Client: A phenylalanine near the end of a strand, with helices close by, marks this site on the addiction module toxin RelE.

The target sequence is: MYEIEFTQEALGDLKSFKKFEQKKITSGIERQLKYEPIVETRNRFRMRPNDVAEWELRIGKYRVLYNVENDDVKIVSIEVIALKVDNLLFVRGKRRDL

The starting nanobody is: EVQLVESGGGLVQPGGSLRLSCAASGFTFSRNYMYWVRQAPGKGLEWVSEISPGGGNTKYPDSVKGRFTISRDNAKNTLYLQMNSLRPEDTAVYYCAKFSLTLDGGLLEYRGQGTLVTVSS

Folding the sequences together gives this model.
Amino acid sequence: MYEIEFTQEALGDLKSFKKFEQKKITSGIERQLKYEPIVETRNRFRMRPNDVAEWELRIGKYRVLYNVENDDVKIVSIEVIALKVDNLLFVRGKRRDL
Amino acid sequence: EVQLVESGGGLVQPGGSLRLSCAASGFTFSRNYMYWVRQAPGKGLEWVSEISPGGGNTKYPDSVKGRFTISRDNAKNTLYLQMNSLRPEDTAVYYCAKFSLTLDGGLLEYRGQGTLVTVSS
């Protein structure tokens, strides 16, 4: 079982959403990343190389970018939380290109 | 029960240094991101530093970058903040903090009681 940790940037991203959205996002993170965060599914994808994160989790219209330490420690680090609008990502209302 | 106990605060002159400590218990310290936050008189909370579980990644806001250094000793379950070149605007109560994701998907913040740092002539 993985420990799920948030960076300060991801905490700020999360707080930019309404409370009910925050709960939806954190509940989805808990359900989908606790056990098999590095197994590709319809909702978990390996990203193209970039300077933010290796993995993306889809929770409805939200996107969670994360990294995984998969050795003795087993840690999921939540790096960015974004809103997907059409084919674009928005973080705190600003377009984010990866 | 998660417990975080800060120490090392005090009165120091501008340009001086202090080292803060945070003793942690009640959780697996080595698997958690840890933070320092501060609250100046009459102001809200300001994050001051972040350190990854292994200690390899640290982050700072511009206001303290280059002057403050966060570190940890996972064998002693202790978080540190080395503060150099202190300024009057660094006067605040300093807290160590962690966040936990609950089983029902909530997010909780834990902080200690804080330690007061006063920077004045």
């Amino acid at each position: 079982m993985y420990e799920i940790e948030f960076t300060q940037e991801a905490l700020g991203d999360l707080k930019s959403f309404k409370k009910f959205e925050q709960k939806k996002i954190t509940s989805g993170i808990e359900r989908q990343l606790k056990y098999e965060p590095i197994v590709e599914t319809r909702n978990r994808f390996r990203m193209r190389p970039n300077d933010v994160a290796e993995w993306e989790l889809r929770i409805g219209k939200y996107r969670v970018l994360y990294n995984v330490e998969n050795d003795d420690v087993k840690i999921v680090s939540i790096e960015v939380i974004a809103l997907k609008v059409d084919n674009l990502l928005f973080v705190r209302g600003k377009r984010r290109d990866l | 029960e998660v417990q975080l106990v800060e120490s090392g605060g005090g009165l120091v002159q501008p340009g001086g240094s202090l080292r803060l400590s945070c003793a942690a218990s009640g959780f697996t310290f080595s698997r958690n991101y840890m933070y320092w936050v501060r609250q100046a008189p009459g102001k809200g909370l300001e994050w001051v530093s972040e350190i990854s579980p292994g200690g390899g990644n640290t982050k700072y806001p511009d206001s303290v970058k280059g002057r403050f250094t966060i570190s940890r000793d996972n064998a002693k379950n202790t978080l540190y903040l080395q503060m150099n070149s202190l300024r009057p605007e660094d006067t605040a109560v300093y807290y160590c903090a962690k966040f936990s994701l609950t089983l029902d998907g909530g997010l909780l913040e834990y902080r200690g009681q804080g330690t007061l740092v006063t920077v004045s002539s």

How are its variants judged?

Consultant: Every structure and effect comes from computational prediction, with nothing measured. Each variant is compared with the baseline, the best design so far. Numbering is sequential along each chain, not by antibody convention.

Client: Determine whether binding rises after Y35G.

Consultant: No, predicted binding falls sharply. Y35, in CDR1, hydrogen bonds to the backbone of target F6 and rests against target Q8 and L11. Glycine offers neither ring nor hydroxyl, and no reliable complex emerges. The starting design stays.

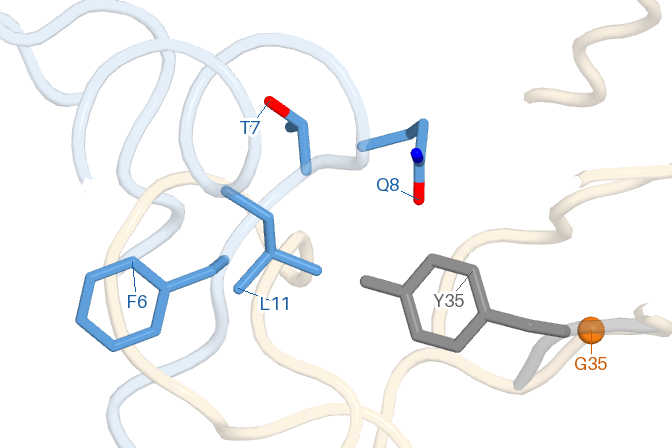
Y35G laid onto the earlier pose, with the old side chain gray, the new residue orange, and target F6, T7, Q8 and L11 blue. In every panel, a dashed line is a polar contact in that particular model; the description keeps to bonds found in a majority of the models.

Client: How would binding shift if the binder took on D104L and G106H?

Consultant: It would likely weaken greatly. In CDR3, D104 holds target K23 through a salt bridge and a backbone hydrogen bond, while G106 grazes target K23 and T26. The variant cannot be placed with confidence; lost charge, added bulk or both could be responsible.

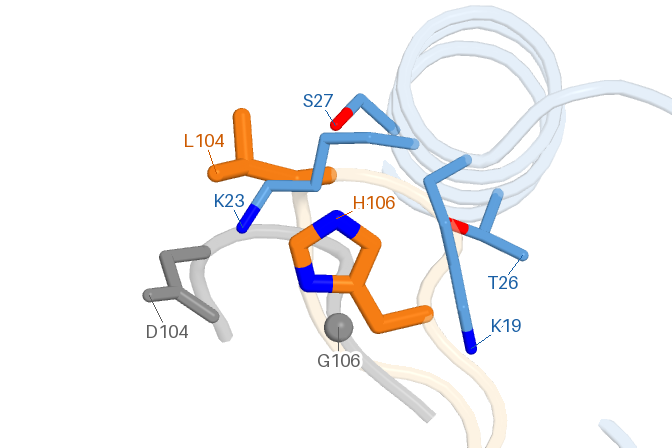
D104L and G106H overlaid on the earlier pose, near target K19, K23, T26 and S27.

Client: So if I introduce F99E, does binding go down?

Consultant: Yes, it is predicted to drop. F99 in CDR3 lies against target L11, and with glutamate the pose becomes uncertain. A charge is probably unwelcome beside that nonpolar side chain.

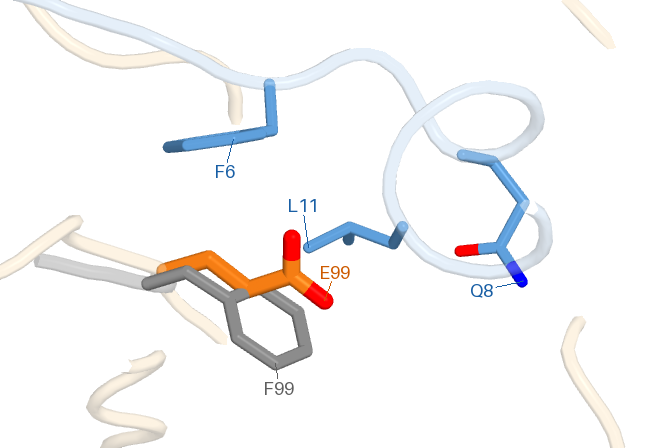
F99E overlaid on the earlier pose, near target F6, Q8 and L11.

Client: Where does the N32S variant stand relative to the baseline?

Consultant: Ahead in predicted binding, so it becomes the baseline. N32 in CDR1 leans on target E5, which the shorter serine hardly reaches. Next door, binder R31 gains a salt bridge to target E3 and loses a hydrogen bond to the backbone of target M1, so the benefit may be indirect.

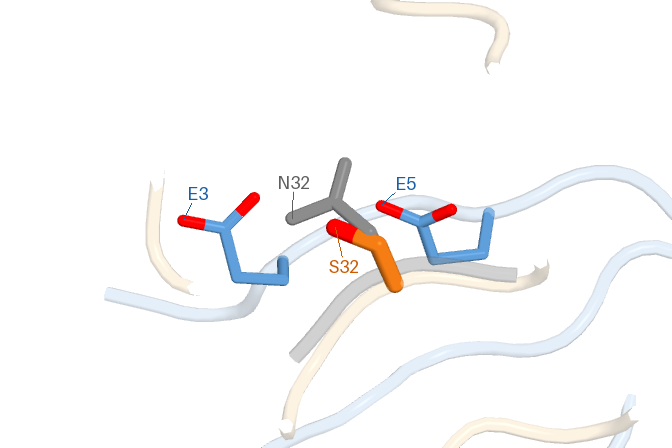
N32S with target E3 and E5.

Client: Would N57K with F99T strengthen the binder's grip?

Consultant: Yes, the modelled grip strengthens, and both carry forward. Position 57 in CDR2 has no steady target contact either way, and T99 keeps the contact with target L11. Salt bridges appear elsewhere, from binder K59 to target E9 and from binder E109 to target K15. Neither substitution can take sole credit.

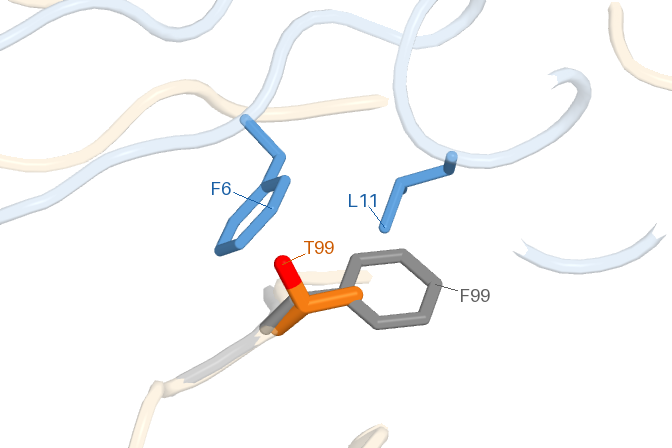
F99T with target F6 and L11.

Client: Determine whether binding rises after L108T.

Consultant: No, computed binding stays flat. Neither side chain at this CDR3 position engages the target consistently, which may explain the indifference to polarity. The baseline keeps L108.

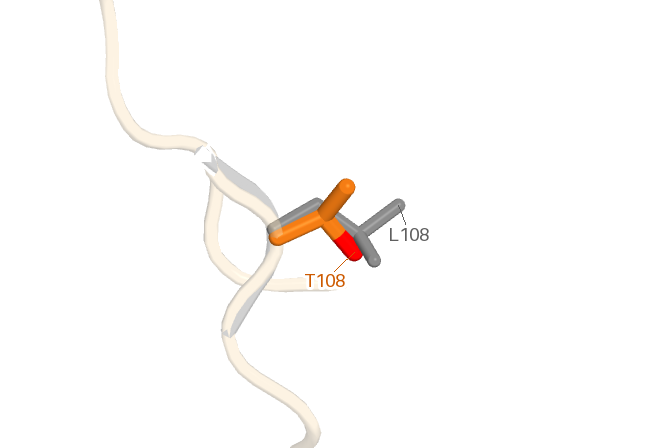
L108T, with no target residue near enough to draw.

Client: How would binding shift with R31L and L101S?

Consultant: It is expected to weaken severely, with no dependable pose. R31 in CDR1 touches target E3 and I75 and hydrogen bonds to the backbone of target V73 and K74. L101 in CDR3 nestles among target I4, F6, T26 and E30. Small, polar serine probably fills that space between strand and helix poorly, though its effect is not isolated.

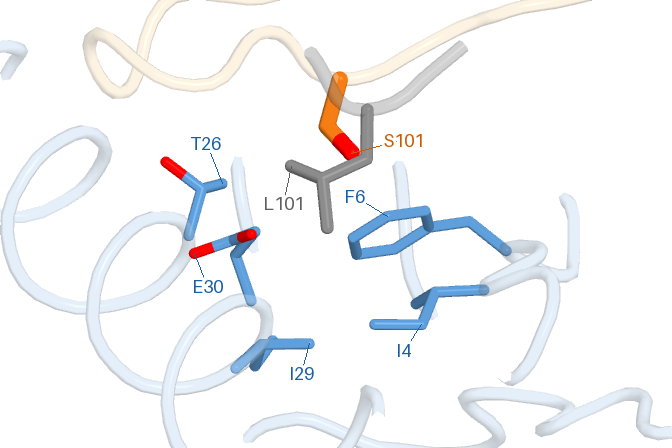
L101S overlaid on the earlier pose, near target I4, F6, T26, I29 and E30.

Client: If I introduce Y35F and L103I, does binding go down?

Consultant: No, predicted binding goes up, and this is the new baseline. Without the hydroxyl, F35 gives up the hydrogen bond to target F6 and sits against target T7 and Q8 instead of Q8 and L11. That bond therefore looks dispensable. In CDR3, L103 brushes target E30 and K34, and I103 only E30. These contacts do not clearly explain the gain.

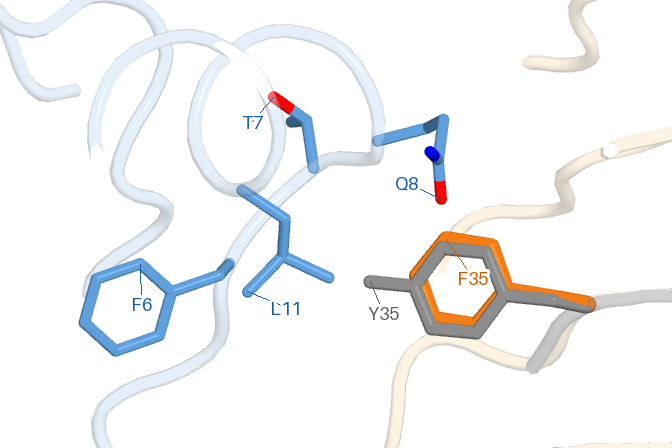
Y35F with target F6, T7, Q8 and L11.

Client: Where does the variant with L101F and L107I stand?

Consultant: Behind the baseline in modelled binding. Within CDR3, position 101 loses target I4, position 107 loses target L14, and D104 loses its backbone hydrogen bond to target K23. Both new residues are hydrophobic and still meet target F6 and T26, which suggests that shape matters too. Both leucines stay.

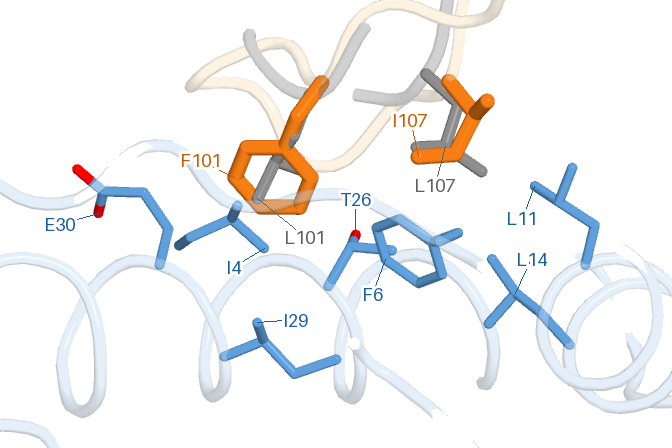
L101F and L107I with target residues including I4, F6, L14, T26 and E30.

Client: Would F35T with L101H strengthen the grip?

Consultant: No, the predicted grip is far weaker, and the binder has no convincing placement. Threonine removes the ring lying on target T7 and Q8, while histidine brings polarity to the position facing target I4 and F6. Either could spoil the packing.

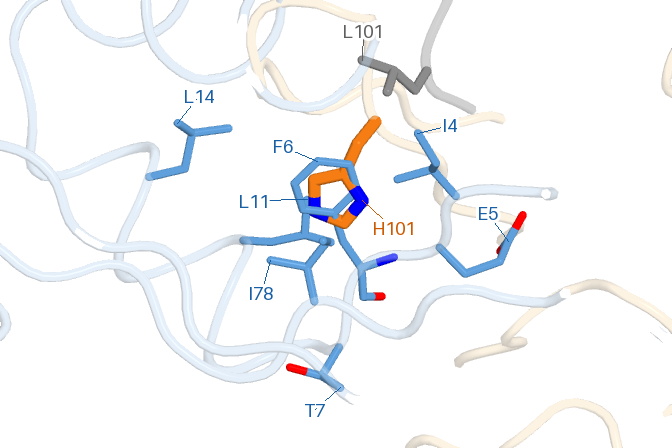
L101H overlaid on the earlier pose, near target residues including I4, F6, L11 and L14.

Client: Determine whether binding rises after E109F.

Consultant: No, it stays flat in the prediction. E109 in CDR3 forms a salt bridge with target K15, whereas phenylalanine finds no lasting contact. The bridge seems to add little, perhaps because water competes for the charges. The baseline is unchanged.

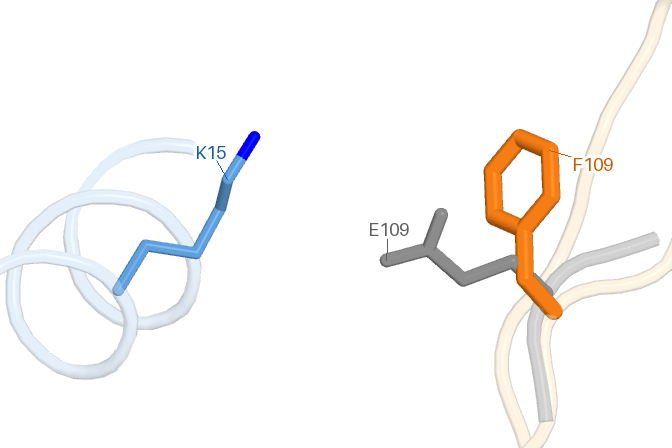
E109F with target K15.

Client: How would binding shift if the binder took on T99L?

Consultant: It would likely weaken a great deal. T99 rests on target L11, and leucine yields no trustworthy pose. Its branched shape may fit badly, but size alone is a poor explanation, since the larger phenylalanine is accommodated in the starting design.

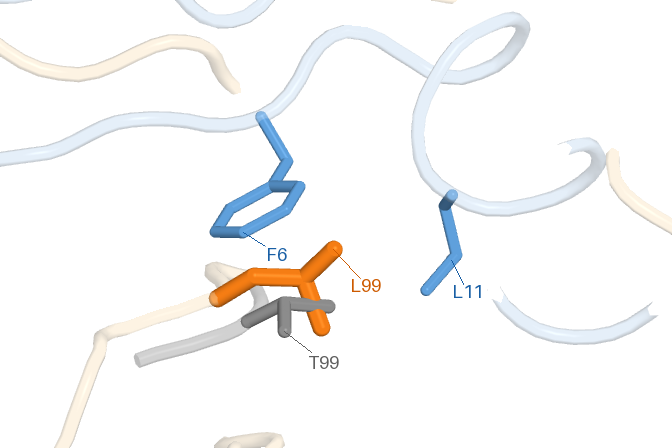
T99L with target F6 and L11.

Client: So if I introduce R31F, does binding go down?

Consultant: No, it is predicted to hold steady. Phenylalanine lies against target E3 and V73, giving up arginine's contact with target I75 and its hydrogen bonds to the target backbone. Either those add little or the ring compensates. R31 stays.

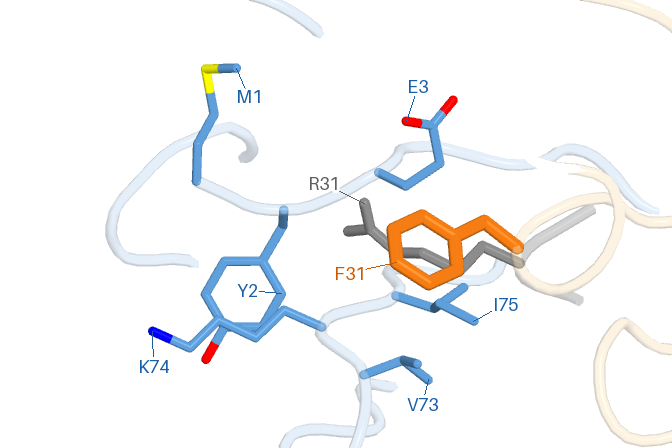
R31F with target residues including E3, V73, K74 and I75.

Client: Where does the variant with F35I and T99V stand?

Consultant: Far behind the baseline in predicted binding, without a credible complex. Isoleucine replaces the flat ring against target T7 and Q8 with a branched chain. Valine matches threonine's shape beside target L11 but lacks its hydroxyl. The ring, the hydroxyl or both may matter.

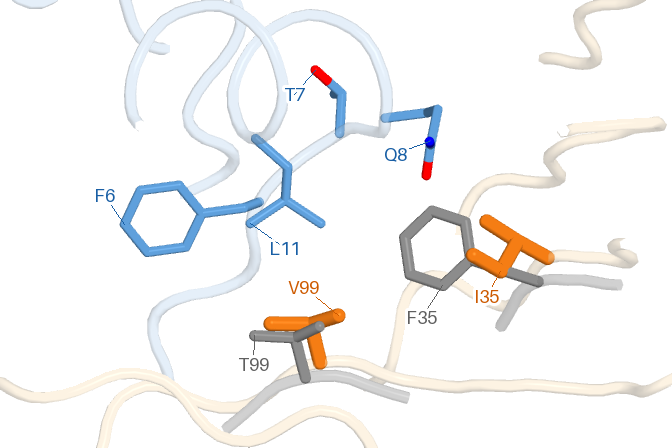
F35I and T99V overlaid on the earlier pose, near target F6, T7, Q8 and L11.

Client: Would R31H with Y33N strengthen the grip?

Consultant: No, computed binding stays roughly where it is, and the baseline stands. H31 touches target E3 and V73 without arginine's hydrogen bonds. Also in CDR1, Y33 covers target E5, T7 and S77 and hydrogen bonds to S77. N33 loses that but keeps the bond from its own backbone to target E5, and adds one to the backbone of target F6, which may compensate.

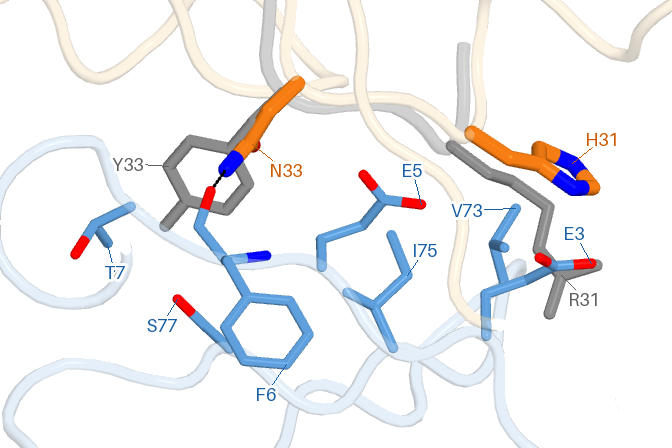
R31H and Y33N with target residues including E3, E5, F6, V73 and S77.

Client: Determine whether binding rises after G106L.

Consultant: No, predicted binding falls steeply, and the pose is unresolved. G106 only skims target K23, so lost contact hardly accounts for it. CDR3 may need glycine's small size or backbone freedom here, which would also fit the variant containing G106H.

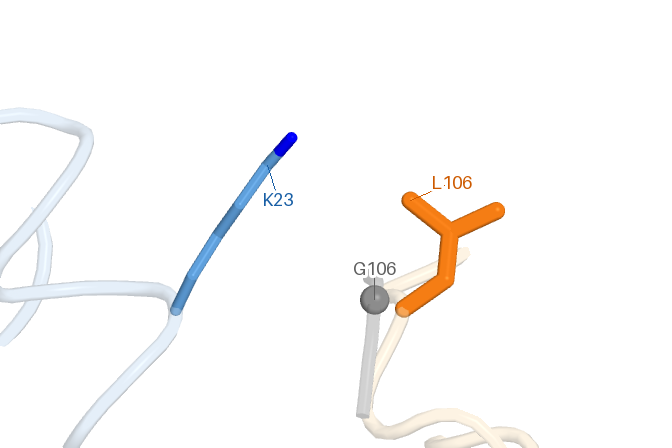
G106L overlaid on the earlier pose, near target K23.

Client: How would binding shift with Y33A and E50I?

Consultant: It is expected to weaken drastically, with no reliable pose. E50 in CDR2 touches target T7 and hydrogen bonds to the backbone of target Q8, a bond isoleucine's side chain cannot make. Alanine at 33 offers neither tyrosine's surface nor asparagine's polar group. Either loss may contribute, and neither substitution is kept.

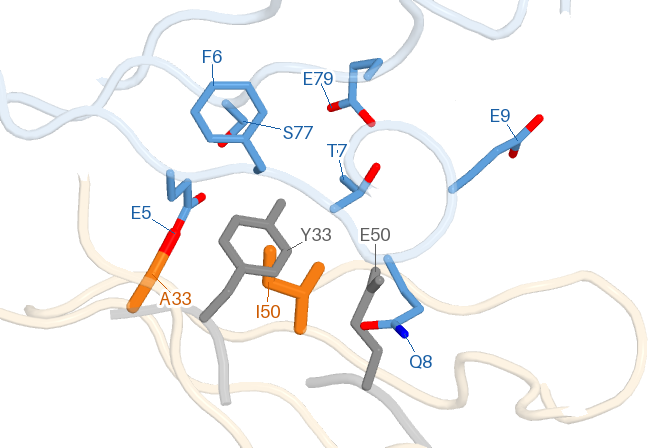
Y33A and E50I overlaid on the earlier pose, near target residues including E5, T7, Q8 and S77.

Client: Which design ranks highest overall?

Consultant: The one carrying N32S, Y35F, N57K, F99T and L103I. Its predicted binding is far better than the start's, and its interface is modelled with confidence.

Its sequence is: EVQLVESGGGLVQPGGSLRLSCAASGFTFSRSYMFWVRQAPGKGLEWVSEISPGGGKTKYPDSVKGRFTISRDNAKNTLYLQMNSLRPEDTAVYYCAKTSLTIDGGLLEYRGQGTLVTVSS

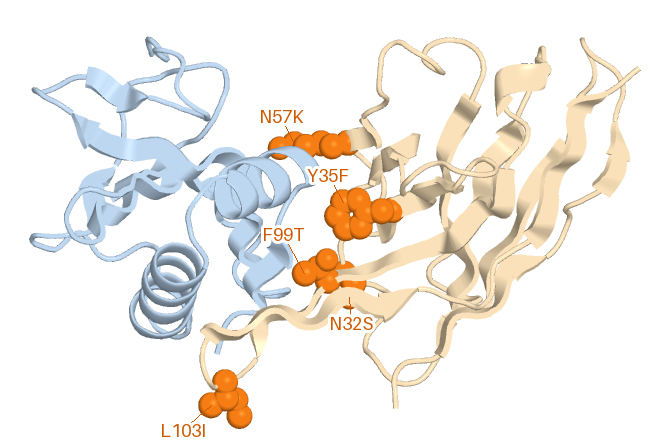
The whole final complex, with the target pale blue, the binder pale orange and side chains that differ from the start as orange spheres.

Client: What does this target want from a binder?

Consultant: The predictions favor closely fitted hydrophobic side chains around target F6: leucine at binder 101, reaching target I4, and at 107, reaching target L14. Between them, they favor glycine at 106, while the backbones of binder D104 and G105 hydrogen bond to K23 and T26 on the target helix.

Along target E5 to L11, they favor an aromatic ring at binder 35 and threonine at 99, although F35 and T99 each arrive with a partner substitution. Binder W47 rests on target Q8, and side chains able to hydrogen bond appear to suit binder 33 and 50. Serine is preferred to asparagine at 32, while 31, 108 and 109 tolerate the replacements tried.

The clearest things to avoid are leucine at binder 106 and glutamate or leucine at 99, along with glycine at 35. Paired substitutions also argue, less directly, against other nonaromatic residues at 35, polar residues at 101, and reshaping the two leucines that meet target F6.